Client: The target is the lysozyme inhibitor LprI N-terminal domain-containing protein from Methylobacterium, possibly just one domain of it: MKGAYPFALAGVAWIAIGTWAEARRASLQEDNPALRAGIEADLASRYCPGLRIDPERFRSFGQAHGLSHEDFFMKRRSAGLKQSIAATTQRLRQTPGSACDRLWADYGTAGHAAQLLKRM

The starting nanobody, numbered sequentially like the target, is: QVQLQESGGGLVQAGGSLRLSCAASGSTFGTIFEGWYRQAPGKQRELLASIFADVFTEYADSVKDRFTISRDNAKNTVYLQINSLKPEDTAVYYCNSEVFTASGDINEYWGQGTQVTVSS

Here is the predicted structure of the unmutated complex.
């Protein structure tokens, strides 16, 4: 004798699709530390007296992280990265001394995040 | 508010050279990405060269052996040296600047363009 049983497959497929969309949305909002480092080093070189980009270290950093200008142009638009850059830019405007000290601590010759800056 | 002004275009014989300049005036506070574009009649605008942090440069394959982008921070000016010019290089050349601001916006600025005409 055959029993007819309905299959409940739709709920599993819907859950999987939903989690992929949420993961993709979260990835687009993720702060990219390498892009942030490059942009924050540039800000320091523009607004912090005596700080400059170290050209050799900057190029090596970009190569090591597989970064191109297209990455800087395209990925800088993520919400998380924009928020981080806006915060750093605002600190440079409002409290430049402490902002520059923090950028040197992060990206100077002994920087714990990267070594992208040099003193002139 | 930033204003960009290109100069250095003109009529030149094939094989010749020009140096295009893009002077920025006005003020904004933020990180700056700069590029040179061109547009020939009936064609789409083409990215030729870009510069970030005075040292991180990229070029379109069609021009990378002949064109050089550079920046003079003291003059707030971006240059495009264009060598070994061909009739196919005839176009209006535009500079572009993108600025990440403290408000979290990305502001885009374009110059008026400068005509380059290469005669055979």
């Amino acid at each position: 004798m055959k029993g007819a049983y309905p299959f409940a497959l739709a709920g599993v497929a819907w859950i999987a699709i939903g989690t992929w969309a949420e993961a993709r949305r979260a990835s687009l909002q993720e702060d990219n530390p390498a892009l942030r480092a490059g942009i924050e080093a540039d800000l320091a070189s523009r607004y912090c007296p005596g700080l400059r980009i170290d050209p050799e270290r900057f190029r090596s950093f970009g190569q090591a992280h597989g970064l191109s200008h297209e990455d800087f142009f395209m990925k800088r638009r993520s919400a998380g990265l924009k928020q981080s850059i806006a915060a750093t830019t605002q600190r440079l405007r409002q409290t430049p001394g402490s902002a520059c000290d923090r950028l040197w601590a992060d990206y100077g010759t002994a920087g714990h995040a990267a070594q992208l800056l040099k003193r002139m | 508010q930033v204003q960009l002004q290109e100069s250095g275009g003109g009529l030149v014989q094939a094989g010749g050279s020009l140096r295009l300049s893009c002077a920025a005036s006005g003020s904004t506070f933020g990180t700056i990405f700069e590029g040179w574009y061109r547009q020939a009649p009936g064609k789409q605008r083409e990215l030729l060269a870009s510069i970030f942090a005075d040292v991180f440069t990229e070029y379109a394959d069609s021009v990378k052996d002949r064109f050089t982008i550079s920046r003079d921070n003291a003059k707030n000016t971006v240059y495009l040296q264009i060598n070994s010019l061909k009739p196919e290089d005839t176009a209006v050349y535009y500079c572009n600047s993108e600025v990440f601001t403290a408000s979290g916006d990305i502001n885009e600025y374009w110059g008026q363009g400068t005509q380059v005409t290469v005669s055979s």

Where does it sit?

Consultant: On a mostly helical surface. Binder F29 in CDR1 lies against target Y47, T89, L92 and R93, binder F52 and F56 in CDR2 meet target F58 and F72, and CDR3 reaches target K82 and I85. All structures and binding effects here come from computation, not measurement.

Client: With that as the baseline, what about T31→M, E34→S, A53→Y and V55→N?

Consultant: A large predicted loss. The mutant has no reliable pose, so its contacts are unknown. Binder A53 sits against target D42, I53 and F58, where tyrosine may not fit, and binder T31 gives up the hydroxyl that can hydrogen-bond to target D42.

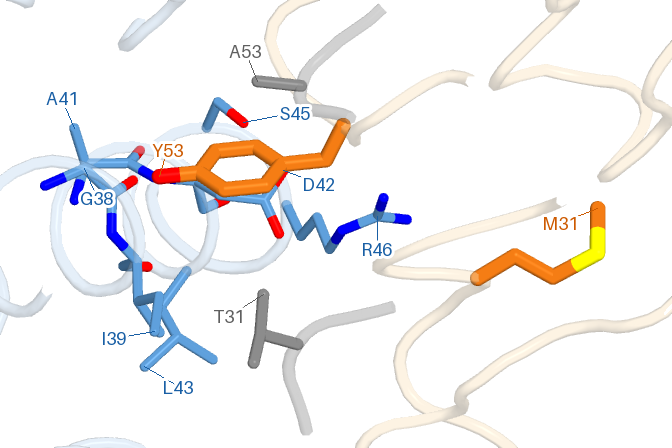
A53→Y and T31→M overlaid on the earlier pose near target I39, D42 and L43, with old side chains gray, new ones orange and target residues blue. Throughout, dashed lines are the polar contacts of just the one model drawn; the description keeps to bonds found in a majority of the models.

Client: And T31→Y, F33→Y, F52→R and A53→P?

Consultant: Far less likely to bind, by the model, again without a trustworthy pose. Binder F52 normally touches target I39, F58 and F72, greasy surroundings that probably suit arginine poorly, though any of the four replacements could contribute.

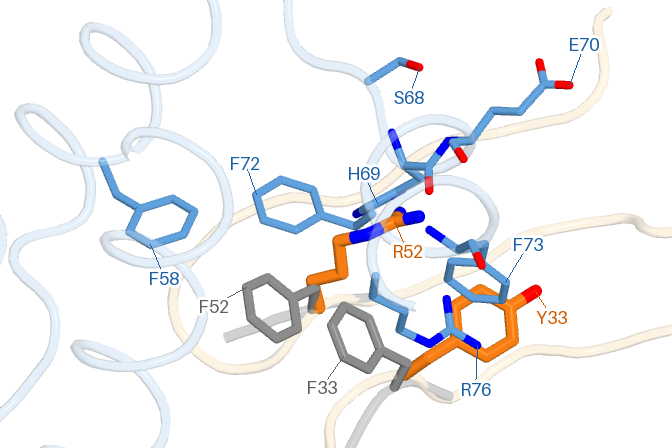
F52→R and F33→Y overlaid on the earlier pose, near target F58, H69 and F72.

Client: What of T28→I, F52→H, E58→A and F100→W?

Consultant: These are predicted to be very harmful, and the placement is uncertain. Histidine is more polar than binder F52, alanine cannot make binder E58's hydrogen bond to the target H69 backbone, and tryptophan may crowd target K82 and I85.

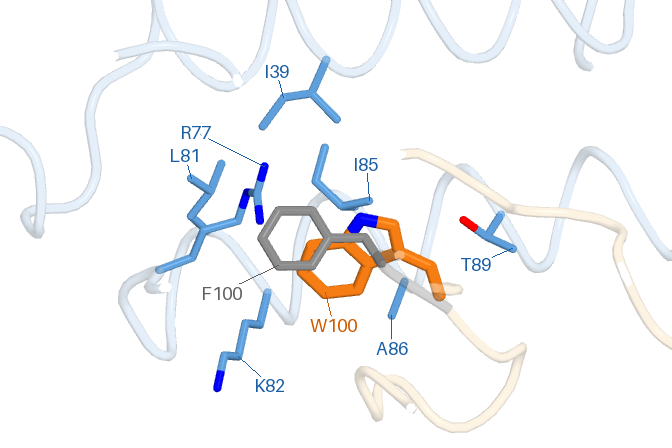
F100→W near target K82 and I85.

Client: How about E34→T, E98→D, A102→D and N107→D?

Consultant: A predicted gain, and this becomes the baseline. The pose shifts: binder D98 settles against target F72, and binder F29 adds contact with target L43 and a backbone hydrogen bond to target R46. Binder D102 trades alanine's contacts with target T89 and Q90 for a brush with R93, while binder 34 and 107 make no lasting contact. Extra negative charge may suit the site's arginines, but no replacement is isolated.

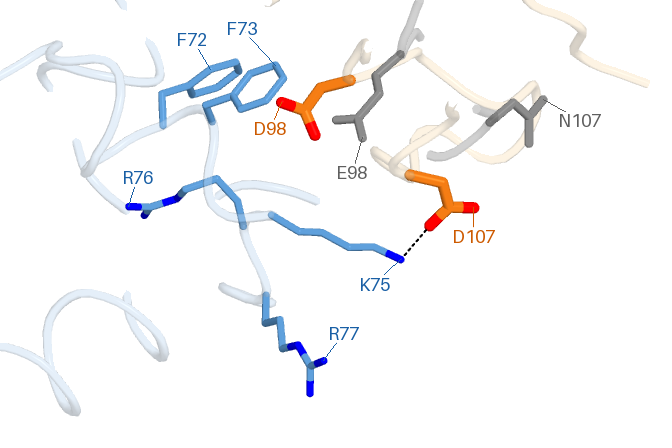
E98→D and N107→D near target F72, R76 and R77.

Client: Suppose we make G30→I and F33→Y?

Consultant: The predicted loss is large. Binder I30 meets target R46 and Y47, but neighbouring F29 loses target L43, L92 and its bond to R46. Binder Y33 merely grazes target F73, whereas phenylalanine rests on H69 and F72. Either the lost glycine flexibility or the added hydroxyl could unseat CDR1.

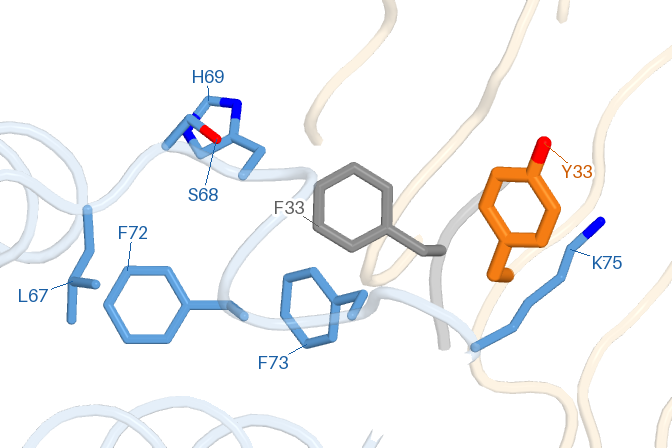
F33→Y near target H69, F72 and F73.

Client: What happens with F29→W and S97→G?

Consultant: The pair is predicted to be harmless but brings no gain, so the baseline stays. Binder W29 keeps target Y47, T89 and L92 while dropping L43 and R93, suggesting room for another large aromatic. Binder 97 has no regular contact either way.

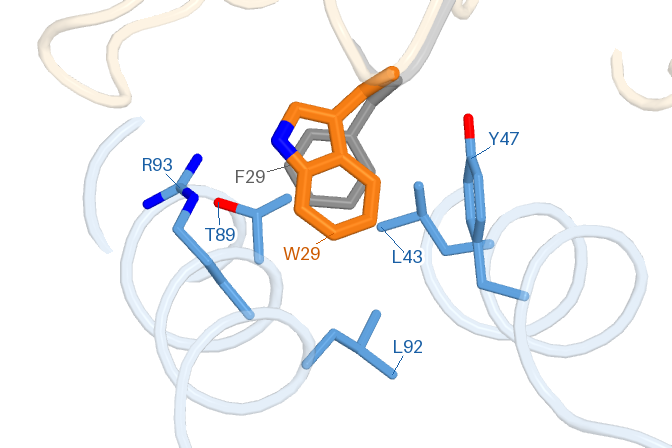
F29→W near target Y47, T89 and L92.

Client: And T34→Y with N96→M?

Consultant: That mutant is less likely to bind, by the model. Neither position steadily touches the target, before or after, so the effect is presumably indirect. Binder F29 loses its hold on target L43 and R46, although binder F52 gains target D42 and F72.

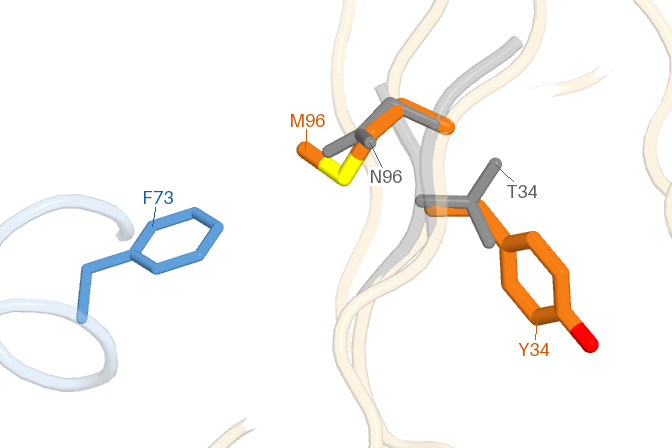
N96→M and T34→Y near target F73, with the old binder overlaid on the new pose.

Client: What about F52→L and D105→R?

Consultant: A large predicted loss. Binder L52 keeps target G38, I39 and F58 and adds F72, so its contacts don't explain the result. Binder D105 lies just within reach of target K82, where arginine may be repelled; it makes no stable contact.

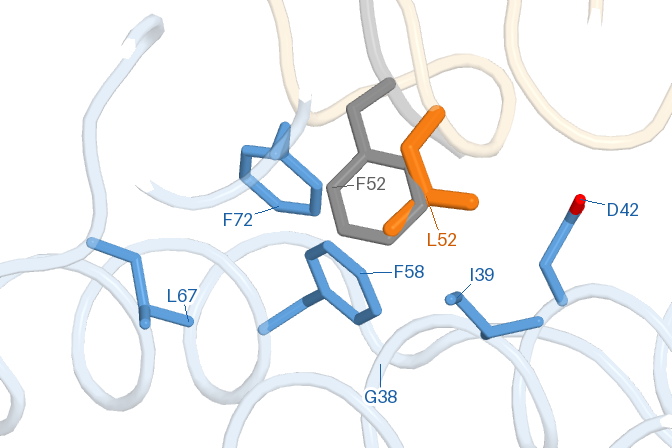
F52→L near target I39, F58 and F72.

Client: How do T31→I and F56→Y fare?

Consultant: They are predicted to be helpful and join the baseline. Binder 31 keeps its backbone bond to target R46, and the ring at binder 56 still meets target F58, R59, G62 and L67. Elsewhere, binder F52 gains target F72 and binder E108 forms a salt bridge with target R77, so the benefit may come from better overall seating.

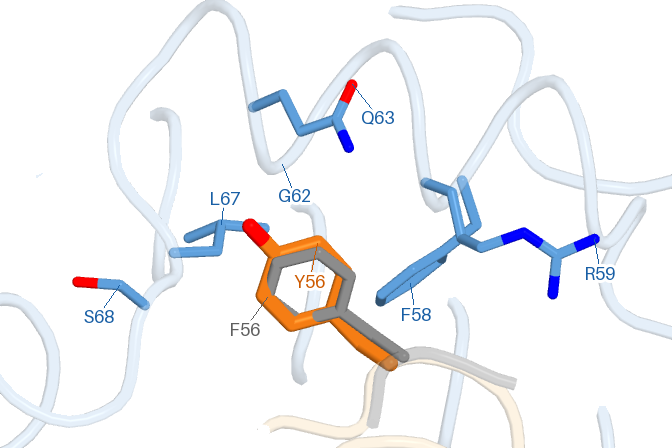
F56→Y near target F58, R59, G62 and L67.

Client: Consider F29→D, F52→L, Y56→V and E108→K.

Consultant: By the model, binding becomes far less likely. The pose moves, and binder D29 abandons phenylalanine's broad patch, only skimming target R46. Binder L52 and V56 both lose target L67, and binder K108 swaps salt bridges with target R76 and R77 for a hydrogen bond to the F73 backbone. Shape and charge matching probably both suffer.

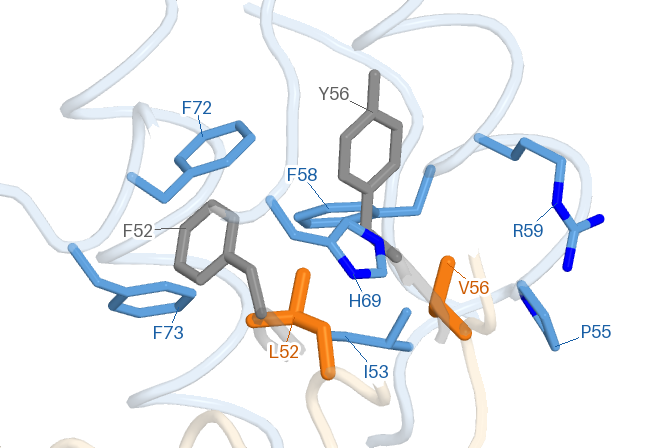
F52→L and Y56→V near target P55, F58 and H69.

Client: And S50→A with F52→K?

Consultant: They are predicted to be very harmful, leaving no dependable pose. Binder S50 normally touches target H69, and binder F52 lies among target L35, I39, F58, L67 and F72. Burying lysine's charge there would likely be costly.

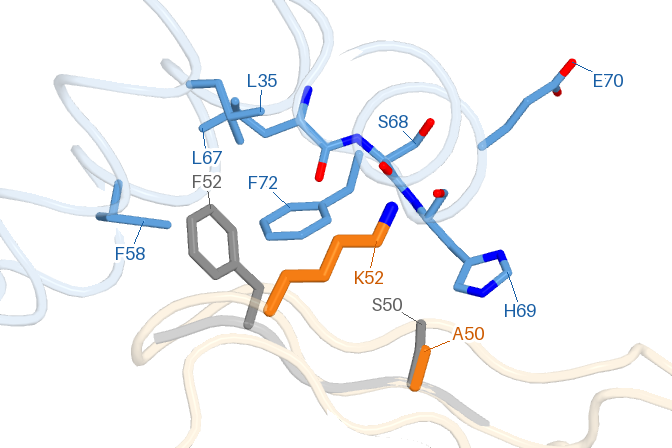
F52→K and S50→A overlaid on the earlier pose, near target F58, H69 and F72.

Client: What of F29→G, F33→Y, E58→Y and G104→V?

Consultant: The result is a large predicted loss. Glycine removes the ring at binder 29, leaving only a backbone bond to target Y47. Binder Y33 slides from target H69 toward F73, and binder Y58 loses glutamate's bond to the target H69 backbone. Binder V104 reaches target A86, apparently too little to compensate.

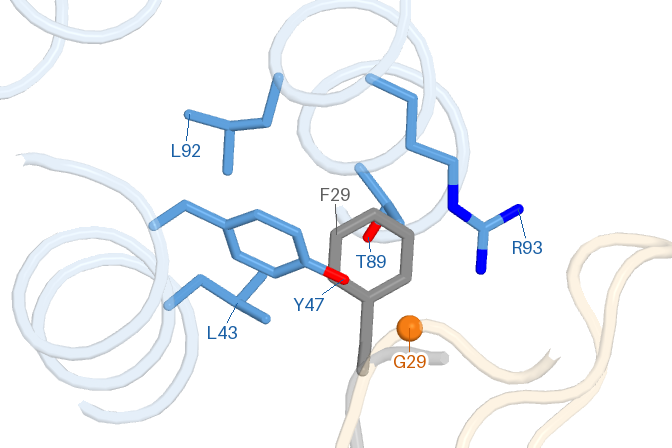
F29→G near target L43, Y47 and L92.

Client: How about N96→S and E108→R?

Consultant: The mutant is much less likely to bind, by the model. Binder R108 loses glutamate's salt bridges to target R76 and R77, plausibly through like-charge repulsion, and the pose shifts. Binder 96 has no steady contact in either form, but could still share the blame.

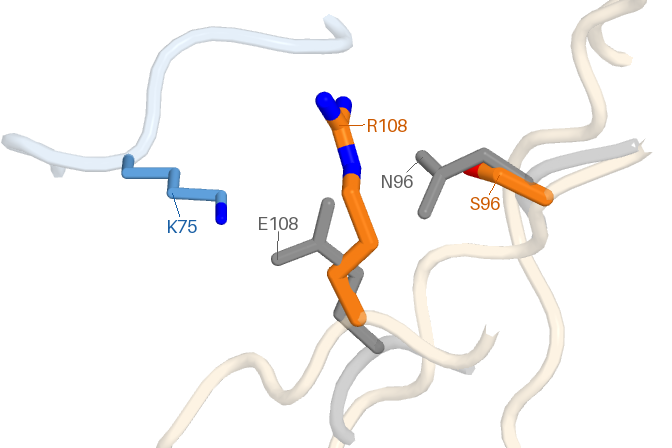
E108→R and N96→S near target K75, with the old binder overlaid on the new pose.

Client: And I31→V, Y56→F, D98→G and D102→L?

Consultant: A large predicted loss, with a shifted pose. Binder G98 gives up aspartate's salt bridge to target R76, binder V31 loses the backbone bond to target R46, and binder F56 exchanges target R59 for F72. Binder L102 gains target Y47, L92 and R93, perhaps competing with binder F29 for that patch.

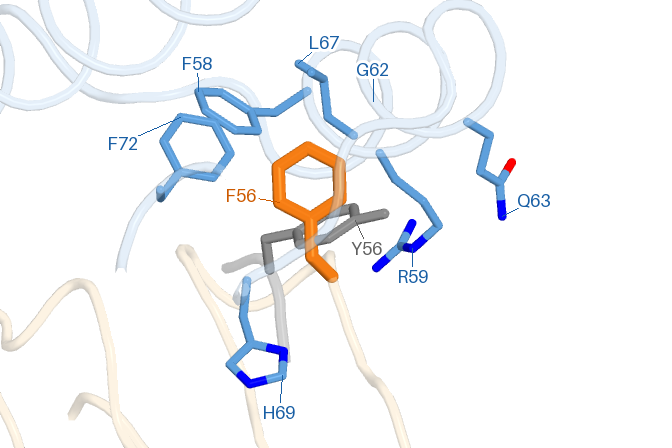
Y56→F near target F58, G62 and L67.

Client: What about F29→V and G30→R?

Consultant: Together they are predicted to be very harmful. Binder V29 keeps none of phenylalanine's contacts, probably being too short. Binder R30 puts a positive charge beside target R46, which glycine only skirts.

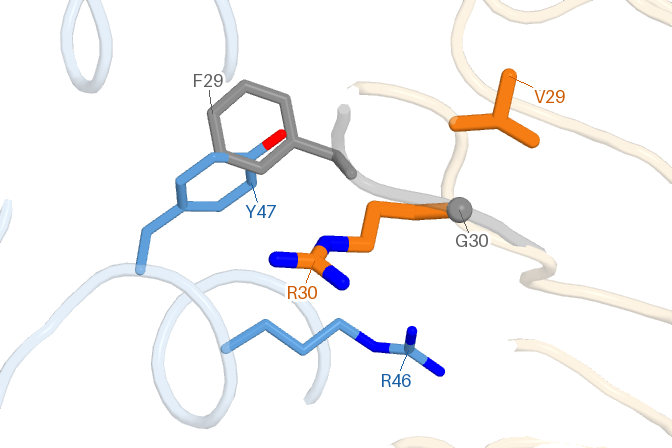
F29→V and G30→R near target R46 and Y47, with the old binder overlaid on the new pose.

Client: Suppose F52→L comes with V55→I?

Consultant: The predicted loss is large. Binder L52 keeps target F58 and F72 but loses L35, G38, I39 and L67. Binder I55 retains valine's packing without its backbone bond to target R59. Leucine at 52 fares badly with varied partners, which suggests the flat ring matters beyond being hydrophobic.

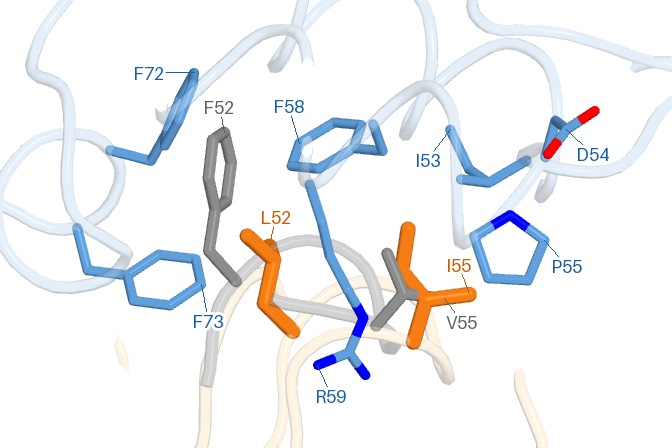
F52→L and V55→I near target P55, F58 and F72.

Client: And N96→S with G104→S?

Consultant: Far less likely to bind, by the model. Binder S104 adds a hydrogen bond to target R93, and binder 96 still lacks a lasting contact, so local contacts don't account for it. Elsewhere, binder I32 loses target F72 and binder F52 loses target L67, perhaps because CDR3 changes shape.

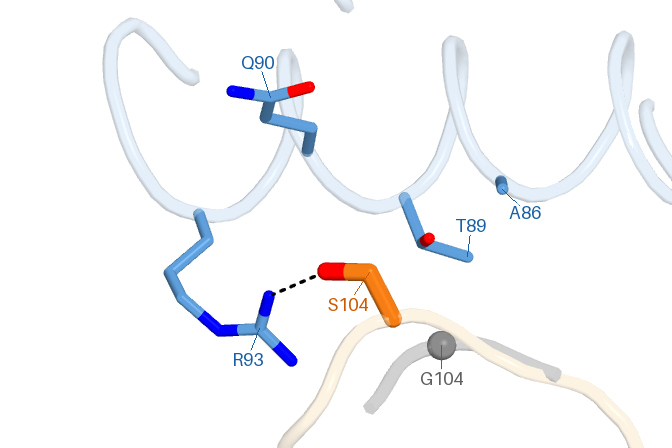
G104→S near target T89 and R93.

Client: How do F100→V and I106→L fare?

Consultant: A predicted gain, making this the baseline. Binder V100 only brushes target L43, I85 and T89, which phenylalanine presses against. Binder 106 trades packing on target I85 for a backbone bond to K82. Binder I32 now reaches target L43, so less bulk in CDR3 may let neighbours settle, though the two replacements cannot be separated.

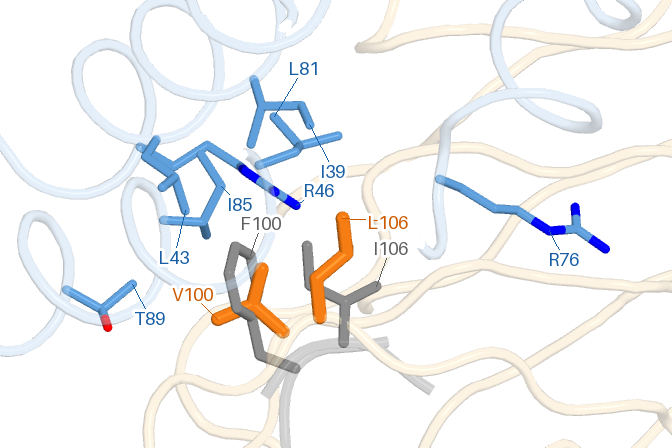
F100→V and I106→L near target L43, I85 and T89.

Client: What about F52→W and N96→S?

Consultant: They are predicted to be harmful and are not kept. Binder W52 touches the same target residues as phenylalanine, but binder S96 loses the hydrogen bond that asparagine now makes to target R76. That lost bond or the larger ring could be responsible.

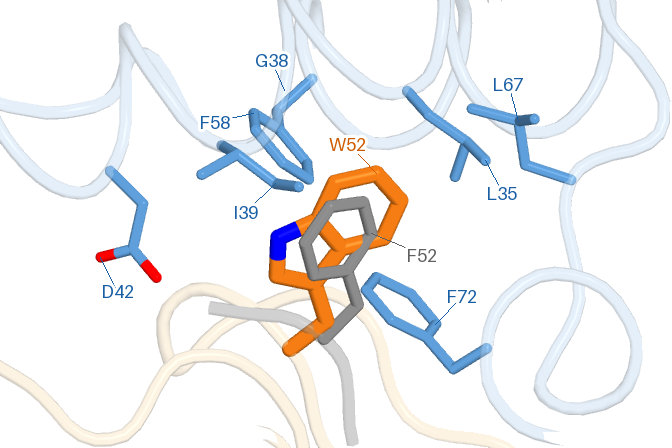
F52→W near target I39, F58, L67 and F72.

Client: Which design comes out best?

Consultant: The one carrying T31→I, E34→T, F56→Y, E98→D, F100→V, A102→D, I106→L and N107→D, a large predicted gain over the start, with a confidently modelled interface: QVQLQESGGGLVQAGGSLRLSCAASGSTFGIIFTGWYRQAPGKQRELLASIFADVYTEYADSVKDRFTISRDNAKNTVYLQINSLKPEDTAVYYCNSDVVTDSGDLDEYWGQGTQVTVSS

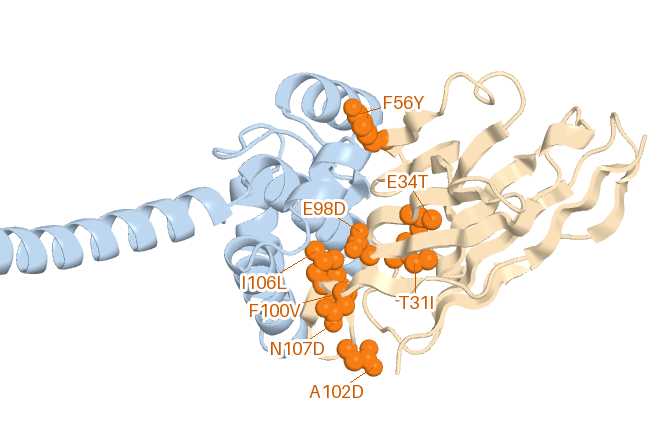
The final complex, with the target pale blue, the binder pale orange and side chains that differ from the start as orange spheres.

Client: So what does this target want?

Consultant: The predictions favor a large aromatic at binder 29, against target L43, Y47 and L92, and phenylalanine at binder 52, among target I39, F58, L67 and F72. Around these they favor binder F33 and E58 by target H69, Y56 by target G62, and compact A53 and V55. In CDR3, binder D98 and E108 pair with target R76, E108 also with R77, and binder D107 with target K82; binder N96 bonds to target R76, and valine suffices at binder 100.

Since replacements come in groups, these preferences are inferences. The predictions argue against shrinking binder 29, putting leucine or charge at 52, tyrosine at 33 or serine at 96, and replacing the glycines at 30 and 104. They also disfavor positive charge facing the target's arginines and K82.